# Reading side-chain replacements in a minibinder for a Listeria YopX-domain protein

The target is a YopX protein domain-containing protein from Listeria booriae, possibly a single domain of the full protein. Its site consists mostly of strands and loops, where hydrophobic side chains lie among charged ones.

Target sequence: MSREIIFKAKAIASMEELDDRGIKHENGWVQGDLVDGTYIVNGVLEVNDEHIIIAMWCPIDPKTVSQYTTLPDQNGKRIWDGDIVRIDNLEVFNLTSNYNDTPVTGSCISEVEIIEGKTYVWLMPVINGRIIRYGARVLLKGASKYIRQSGVATGSVEVIGNIHDNPELLSRGVAE

The binder is a 63-residue miniprotein that meets this site with its first helix, a strand and nearby loops.

Starting binder sequence: PARRKDLSPEDQQDVVVFLAAEMVRNDLDLSKFADGGRPILVFDQIPEDLRRAIDEFVAAKAQ

Here is the predicted structure of the unmutated complex.
Amino acid sequence: MSREIIFKAKAIASMEELDDRGIKHENGWVQGDLVDGTYIVNGVLEVNDEHIIIAMWCPIDPKTVSQYTTLPDQNGKRIWDGDIVRIDNLEVFNLTSNYNDTPVTGSCISEVEIIEGKTYVWLMPVINGRIIRYGARVLLKGASKYIRQSGVATGSVEVIGNIHDNPELLSRGVAE
Amino acid sequence: PARRKDLSPEDQQDVVVFLAAEMVRNDLDLSKFADGGRPILVFDQIPEDLRRAIDEFVAAKAQ
């Protein structure tokens, strides 16, 4: 039975220490229930009348706390709040031509944000290295085609990093 | 009265999370617990008032 709300964060311990302790992680990131914004708790080893033993209890860096969006990318990778995604195959109409019916294909690199329980990205399409219109916040779920300031489907979305490990990717996305 | 060991695995996880939150709220240092390379919280090593709070939480889960 999967839990409804899951978080990840960077552990305070080094990856070597996590490995030595048998703590499951992905490059120093641990997942589970968030306690006080400072610990992730995952797993019950034993609960009985005399003992409560927790399998994993890991201090984490509060600045890195990231909630699971419940959405996978095109490769089945979980998308988390604060992830950086590349969105491909965006059909963009020329707004200066008042809905020109000859769309062009572009791409976008954007940060994923959870706002009031919904998952958003700033859609700022780039075609041939040029931003062709200013951005709009759109829902990540269900968007595979964008013709105005509409939603974005997740079928062409790929996680390429996150704001904590790879902040430079957002600058490169604009420059492309 | 409901016993902790008779709870579902999901409800046992909720008890563990509740315990962790109560320890933090009472300024107990969670980082000092470790056994075999994993953090381990042993029920009989926590203050009596926290143990009572856990028992009340378990009773509520059983309803």

All structures and binding outcomes here come from prediction, and none has been measured. Each mutant is compared with the parent sequence, meaning the best design up to that point.

## Val16Tyr

What happens when a valine in the binder's first helix becomes tyrosine?

Result: The mutant ranks lower. Val16 rests against target Val44 and Ile54, whereas the tyrosine mutant cannot be placed reliably. The ring may be too large for this hydrophobic spot.

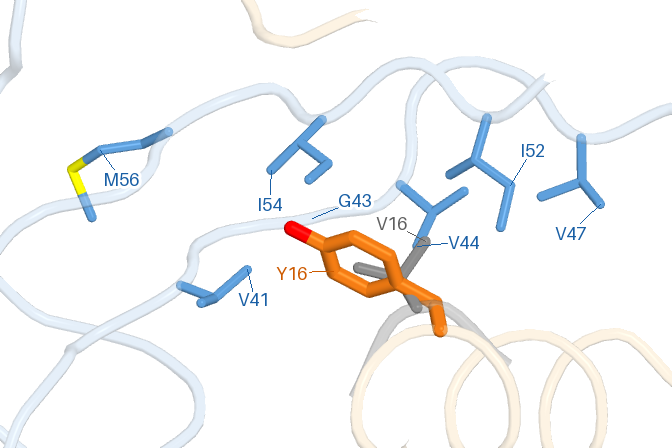
Val16Tyr near target Val44, Ile52 and Ile54, with the old side chain gray, the new one orange and target residues blue. Only one of the repeated predictions is pictured each time, with dashes for its possible hydrogen bonds; the text counts only contacts that most of the models share.

## Ser31Glu/Pro39Asn

How does the binder fare with glutamate in a loop and asparagine in its strand?

Result: Its rank is essentially unchanged. Ser31 only grazes target Trp57, while Glu31 forms a salt bridge with target Arg21. Asn39 keeps proline's contact with target Trp57 and adds packing and a backbone hydrogen bond to target Ile54. Extra contacts need not improve a prediction, and the parent sequence stays.

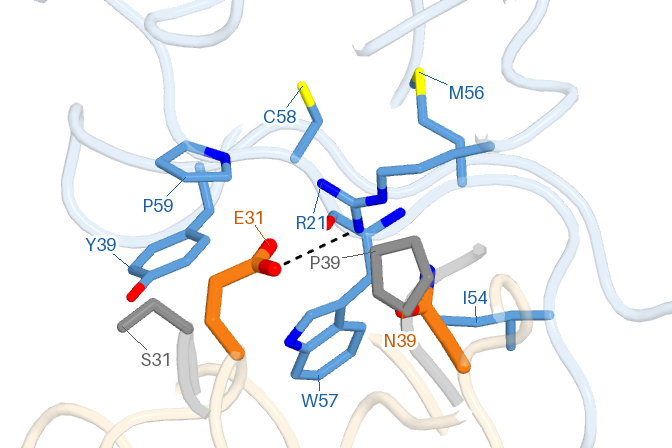
Ser31Glu/Pro39Asn with target Arg21, Ile54 and Trp57.

## Asp44Thr

Does removing a negative charge from a binder loop matter?

Result: The calculation has no clear preference, so Asp44 remains. Neither side chain makes lasting contact with the target, which probably explains the indifference.

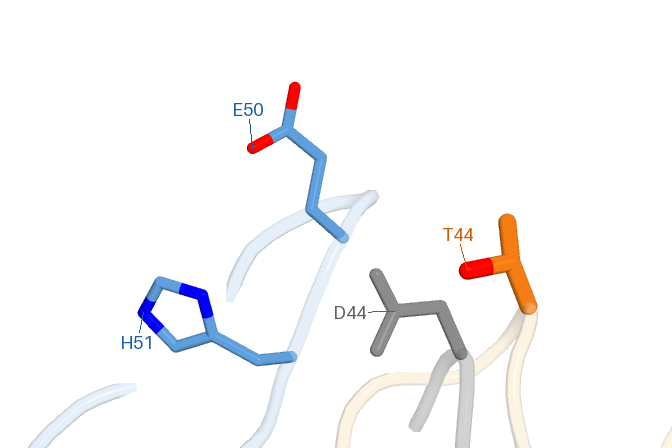
Asp44Thr near target Glu50 and His51.

## Gln12Tyr

What does an aromatic ring do in place of this first-helix glutamine?

Result: Predicted binding stays about level, and Gln12 is retained. Tyrosine extends the contact from target Val47 to Val44 as well. Meanwhile, binder Arg4 loses hydrogen bonds to the backbone of target Asn48 and Asp49, so gains and losses may cancel.

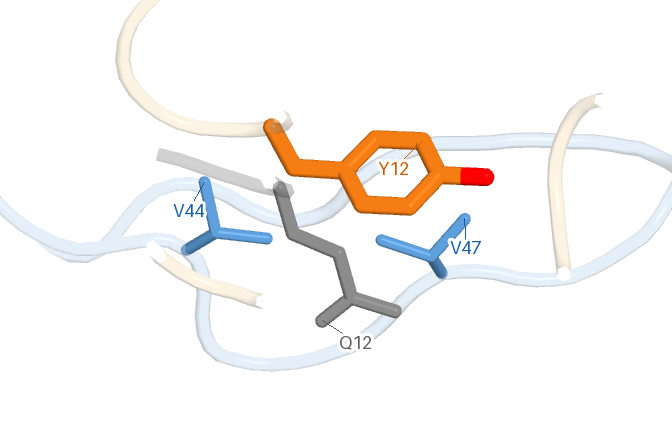
Gln12Tyr beside target Val44 and Val47.

## Pro39Ile

How does isoleucine compare with proline in the binder's strand?

Result: The two rank about equally, leaving the parent sequence in place. Isoleucine generally suits strands, and here it keeps the contact with target Trp57 while adding packing and a backbone hydrogen bond to target Ile54. These contacts do not explain why nothing is gained.

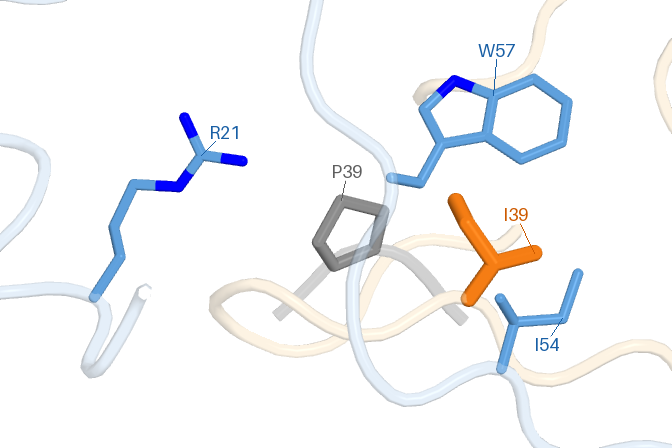
Pro39Ile with target Arg21, Ile54 and Trp57.

## Arg38Met

What if the loop arginine just before the strand becomes methionine?

Result: The modelled interaction is much the same, and the replacement is set aside. Arg38 has no stable partner, and methionine merely brushes target Leu45, Ile54 and Ala55, probably burying little hydrophobic surface.

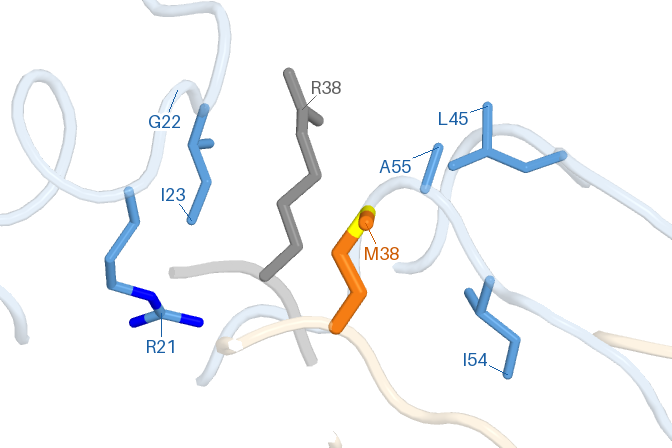
Arg38Met near target Leu45, Ile54 and Ala55.

## Asp14Gly

What follows from exchanging a first-helix aspartate for glycine?

Result: This replacement is predicted to weaken binding. Asp14 forms a salt bridge with target Arg3, and with glycine no dependable binding arrangement emerges. Both the missing charge and glycine's tendency to loosen helices could contribute.

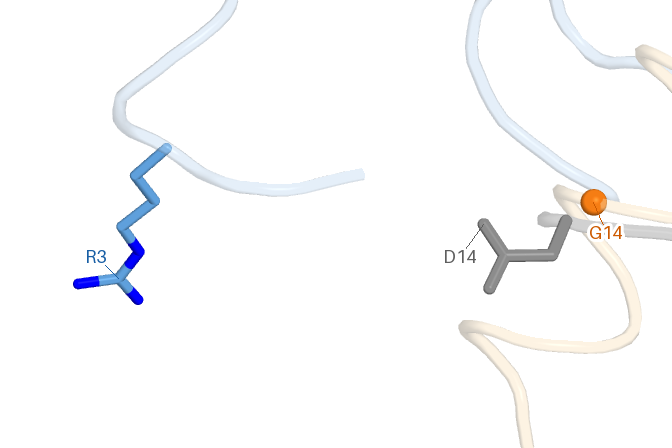
Asp14Gly beside target Arg3.

## Ala20Lys/Gly37Arg

How does the binder respond to new positive charges in its first helix and a loop?

Result: The pair is disfavored by the calculation. In the parent sequence, Ala20 sits against target Val35 and Gly37 skims target Arg21; the mutant's position is uncertain. Lysine near hydrophobic residues or repulsion between arginines could be responsible, but the effects cannot be separated.

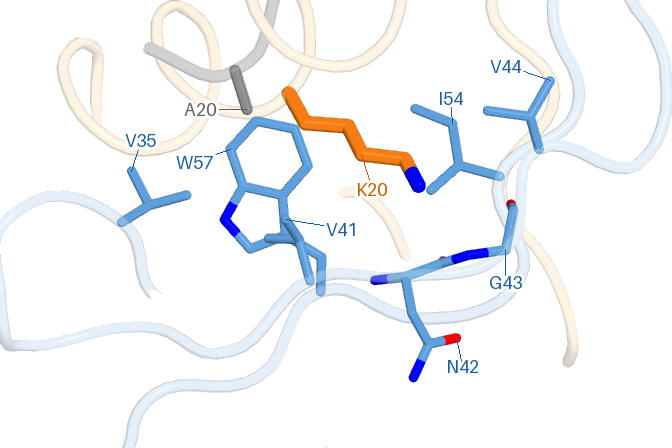
Ala20Lys among target Val35, Val41 and Trp57.

## Glu10Arg/Ala20Ile

What comes of pairing a charge reversal with a larger hydrophobic residue in the first helix?

Result: The ranking hardly moves, and neither replacement is kept. Position 10 trades contact with target Met1 for a salt bridge to target Asp33, while position 20 shifts from target Val35 to Trp57. Binder Gln13 loses contacts with target Arg3 and Gly43, perhaps offsetting any benefit.

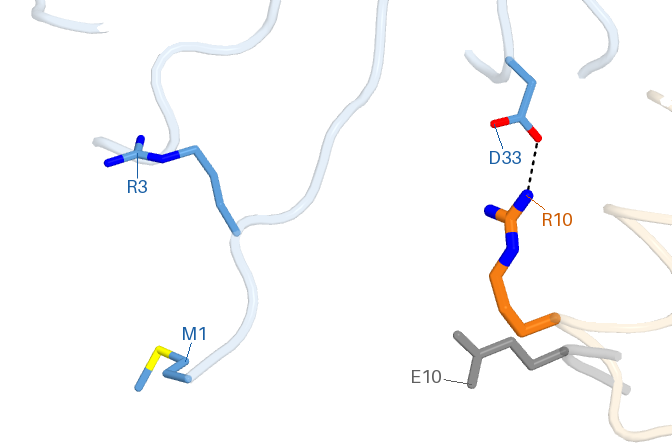
Glu10Arg with target Met1, Arg3 and Asp33.

## Ile54Asn

What happens when the binder's own Ile54, in its second helix, becomes polar?

Result: The mutant is a better predicted binder and becomes the parent sequence. Neither residue steadily touches the target, so direct contacts offer no explanation. Elsewhere, binder Lys5, Val16 and Phe43 gain contacts with target Val47, Ile52 and Glu50, respectively, while binder Arg4 loses hydrogen bonds to the target backbone. The binder may be settling differently on the site.

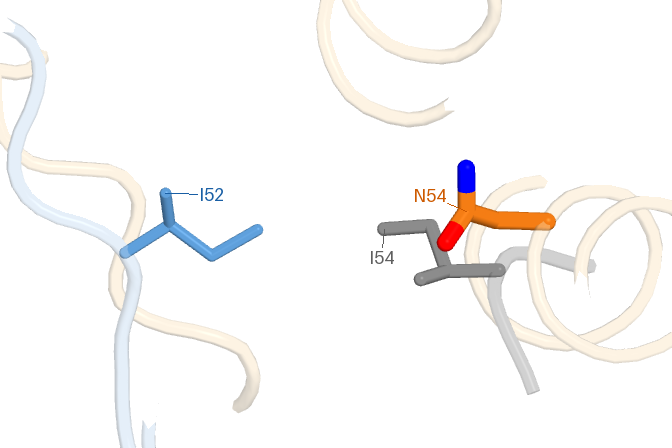
Binder Ile54Asn shown with target Ile52.

## Leu41Asn/Phe43Asp

How do polar side chains compare with hydrophobic ones in the strand and the following loop?

Result: The modelled interaction gets weaker. Leu41 lies against target Ile54 and Trp57, and Phe43 along target Asp49 through Ile52; their backbones hydrogen-bond to target Ile52 and Glu50, respectively. Both new residues make only glancing contact, and binder Pro39 loses the backbone bond to target Ile54 that it has in this parent sequence. Hydrophobic packing probably helps hold the strands together.

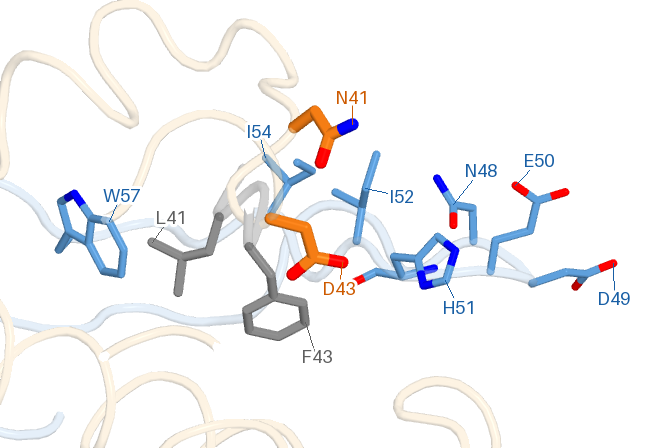
Leu41Asn/Phe43Asp with target Glu50, His51, Ile52 and Ile54.

## Gln12Val/Leu30Val

What does valine do at both a first-helix position and a loop position?

Result: This mutant is a poorer predicted binder. Val12 reaches target Val44 as well as Val47, but binder Val16 loses its contact with that Val44. Leu30 spans target Tyr39 and Trp57, whereas Val30 retains only the Trp57 packing and loses a backbone hydrogen bond there. Shorter reach at position 30 is a plausible cause, though it is not tested alone.

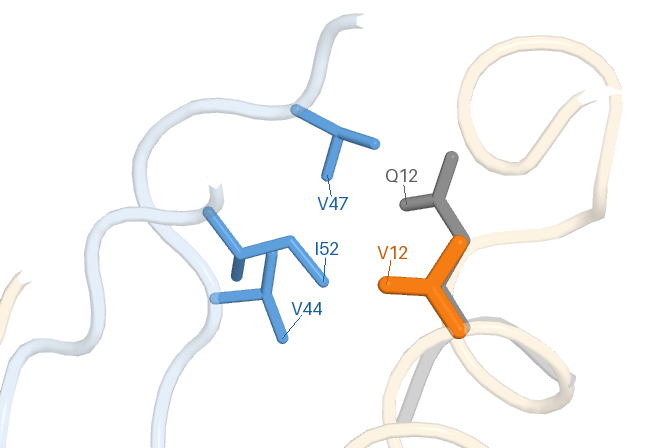
Gln12Val near target Val44, Val47 and Ile52.

## Lys5Ile/Pro39Leu

What is the effect of isoleucine in the opening loop together with leucine in the strand?

Result: The mutant ranks far higher, and both replacements are carried forward. Ile5 has less contact with target Val47 than lysine does. Leu39 keeps proline's backbone bond to target Ile54 and its packing against target Ile54 and Trp57, but not Met56. Binder Arg4 now meets target Val47, binder Ser31 meets target Trp57, and binder Arg25 forms a salt bridge with target Asp36.

The contacts do not readily explain so large a gain. Removing proline seems insufficient, since Pro39Ile makes little difference in the starting sequence. Leucine's shape, Ile5 or their combination with binder Asn54 may matter.

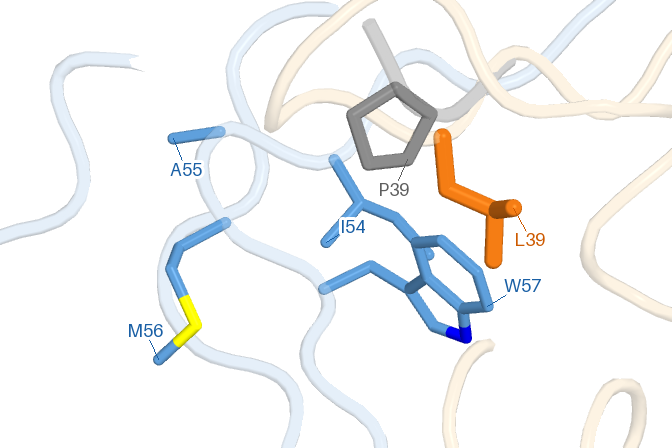
Pro39Leu beside target Ile54, Met56 and Trp57.

## Val16Ala

What if the first helix carries alanine at position 16?

Result: The calculation favors alanine, which enters the parent sequence. Valine touches target Val44, Ile52 and Ile54, while alanine touches only the last. Binder Leu41 gains packing against target Ile52, although the salt bridge from binder Arg25 disappears. Taken with Val16Tyr, this suggests that space is tight here; alanine also suits helices better than valine does.

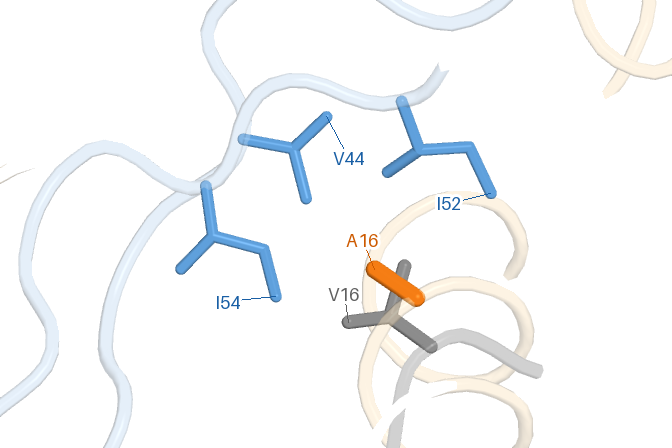
Val16Ala with target Val44, Ile52 and Ile54.

## Asp14Trp/Leu41Ser

How does the binder fare with tryptophan in the first helix and serine in the strand?

Result: It ranks far lower, and the prediction yields no trustworthy placement. The replacements remove both the charge that pairs with target Arg3 and the leucine that rests on target Ile52. Either loss could matter, in keeping with earlier mutants at these positions.

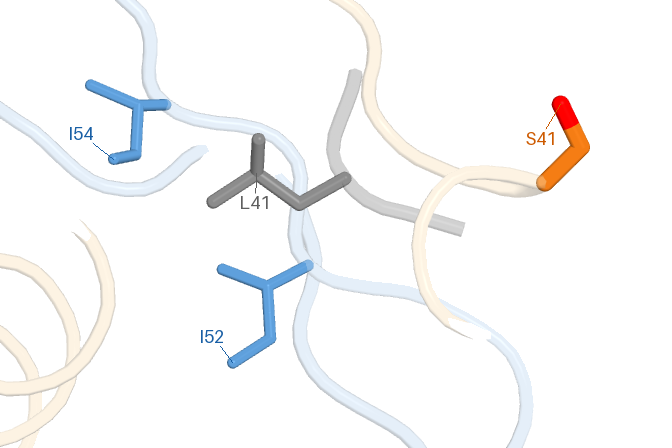
Leu41Ser, overlaid on the pose of the parent sequence, near target Ile52 and Ile54.

## Gln13Leu/Leu30Gln

What happens when a first-helix glutamine and a loop leucine swap identities?

Result: Binding is predicted to weaken. Leu13 still lies against target Arg3 and Val44 and adds Gly43, but cannot make glutamine's hydrogen bond to target Asp33. Gln30 keeps contact with target Trp57 and loses target Tyr39. Either change, or both, may account for the decline.

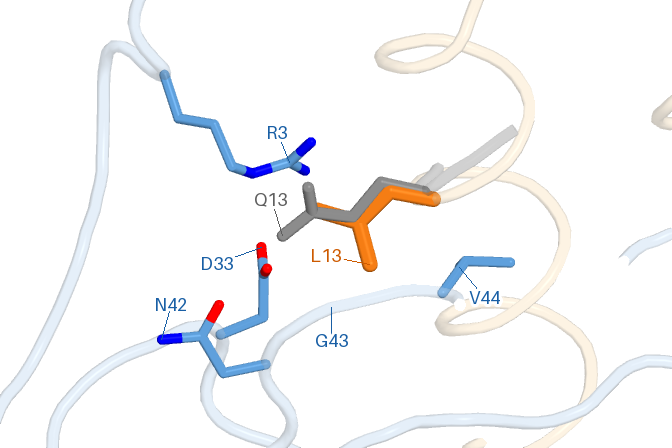
Gln13Leu among target Arg3, Asp33 and Val44.

## Lys5Ile/Val16Ala/Pro39Leu/Ile54Asn

The best design overall carries these four replacements. It ranks far above the starting sequence, and its interface is predicted with confidence.

Final binder sequence: PARRIDLSPEDQQDVAVFLAAEMVRNDLDLSKFADGGRLILVFDQIPEDLRRANDEFVAAKAQ

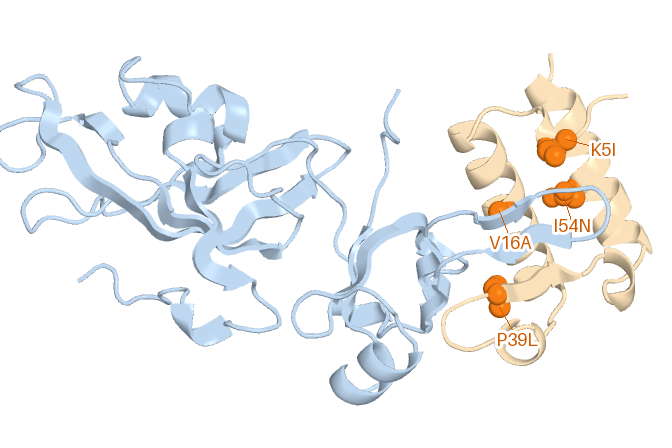
The final complex, with the target pale blue, the binder pale orange and the side chains of Lys5Ile/Val16Ala/Pro39Leu/Ile54Asn as orange spheres.

## What this target wants from a binder

The predictions favor a binder strand and adjoining loop that hydrogen-bond to the backbone of target Glu50, Ile52 and Ile54, with hydrophobic side chains at binder Leu39, Ile40, Leu41 and Phe43. They also favor keeping binder Leu30, which spans target Tyr39 and Trp57.

On the first helix, the preferred pattern is a small residue at position 16 facing target Ile54, aspartate at 14 for target Arg3, and glutamine at 13 for target Asp33. Binder Asn54 is favored despite lacking steady target contact, while Ile5 and Leu39 are supported only as a pair.

The calculations argue against a bulky ring at binder position 16 and against giving up Asp14. Less certainly, because the evidence comes from paired replacements, they discourage polar residues at 41 and 43, a shorter or polar residue at 30, leucine at 13, and positive charges at 20 and 37 together. Adding a salt bridge or extra packing does not by itself ensure a better predicted binder.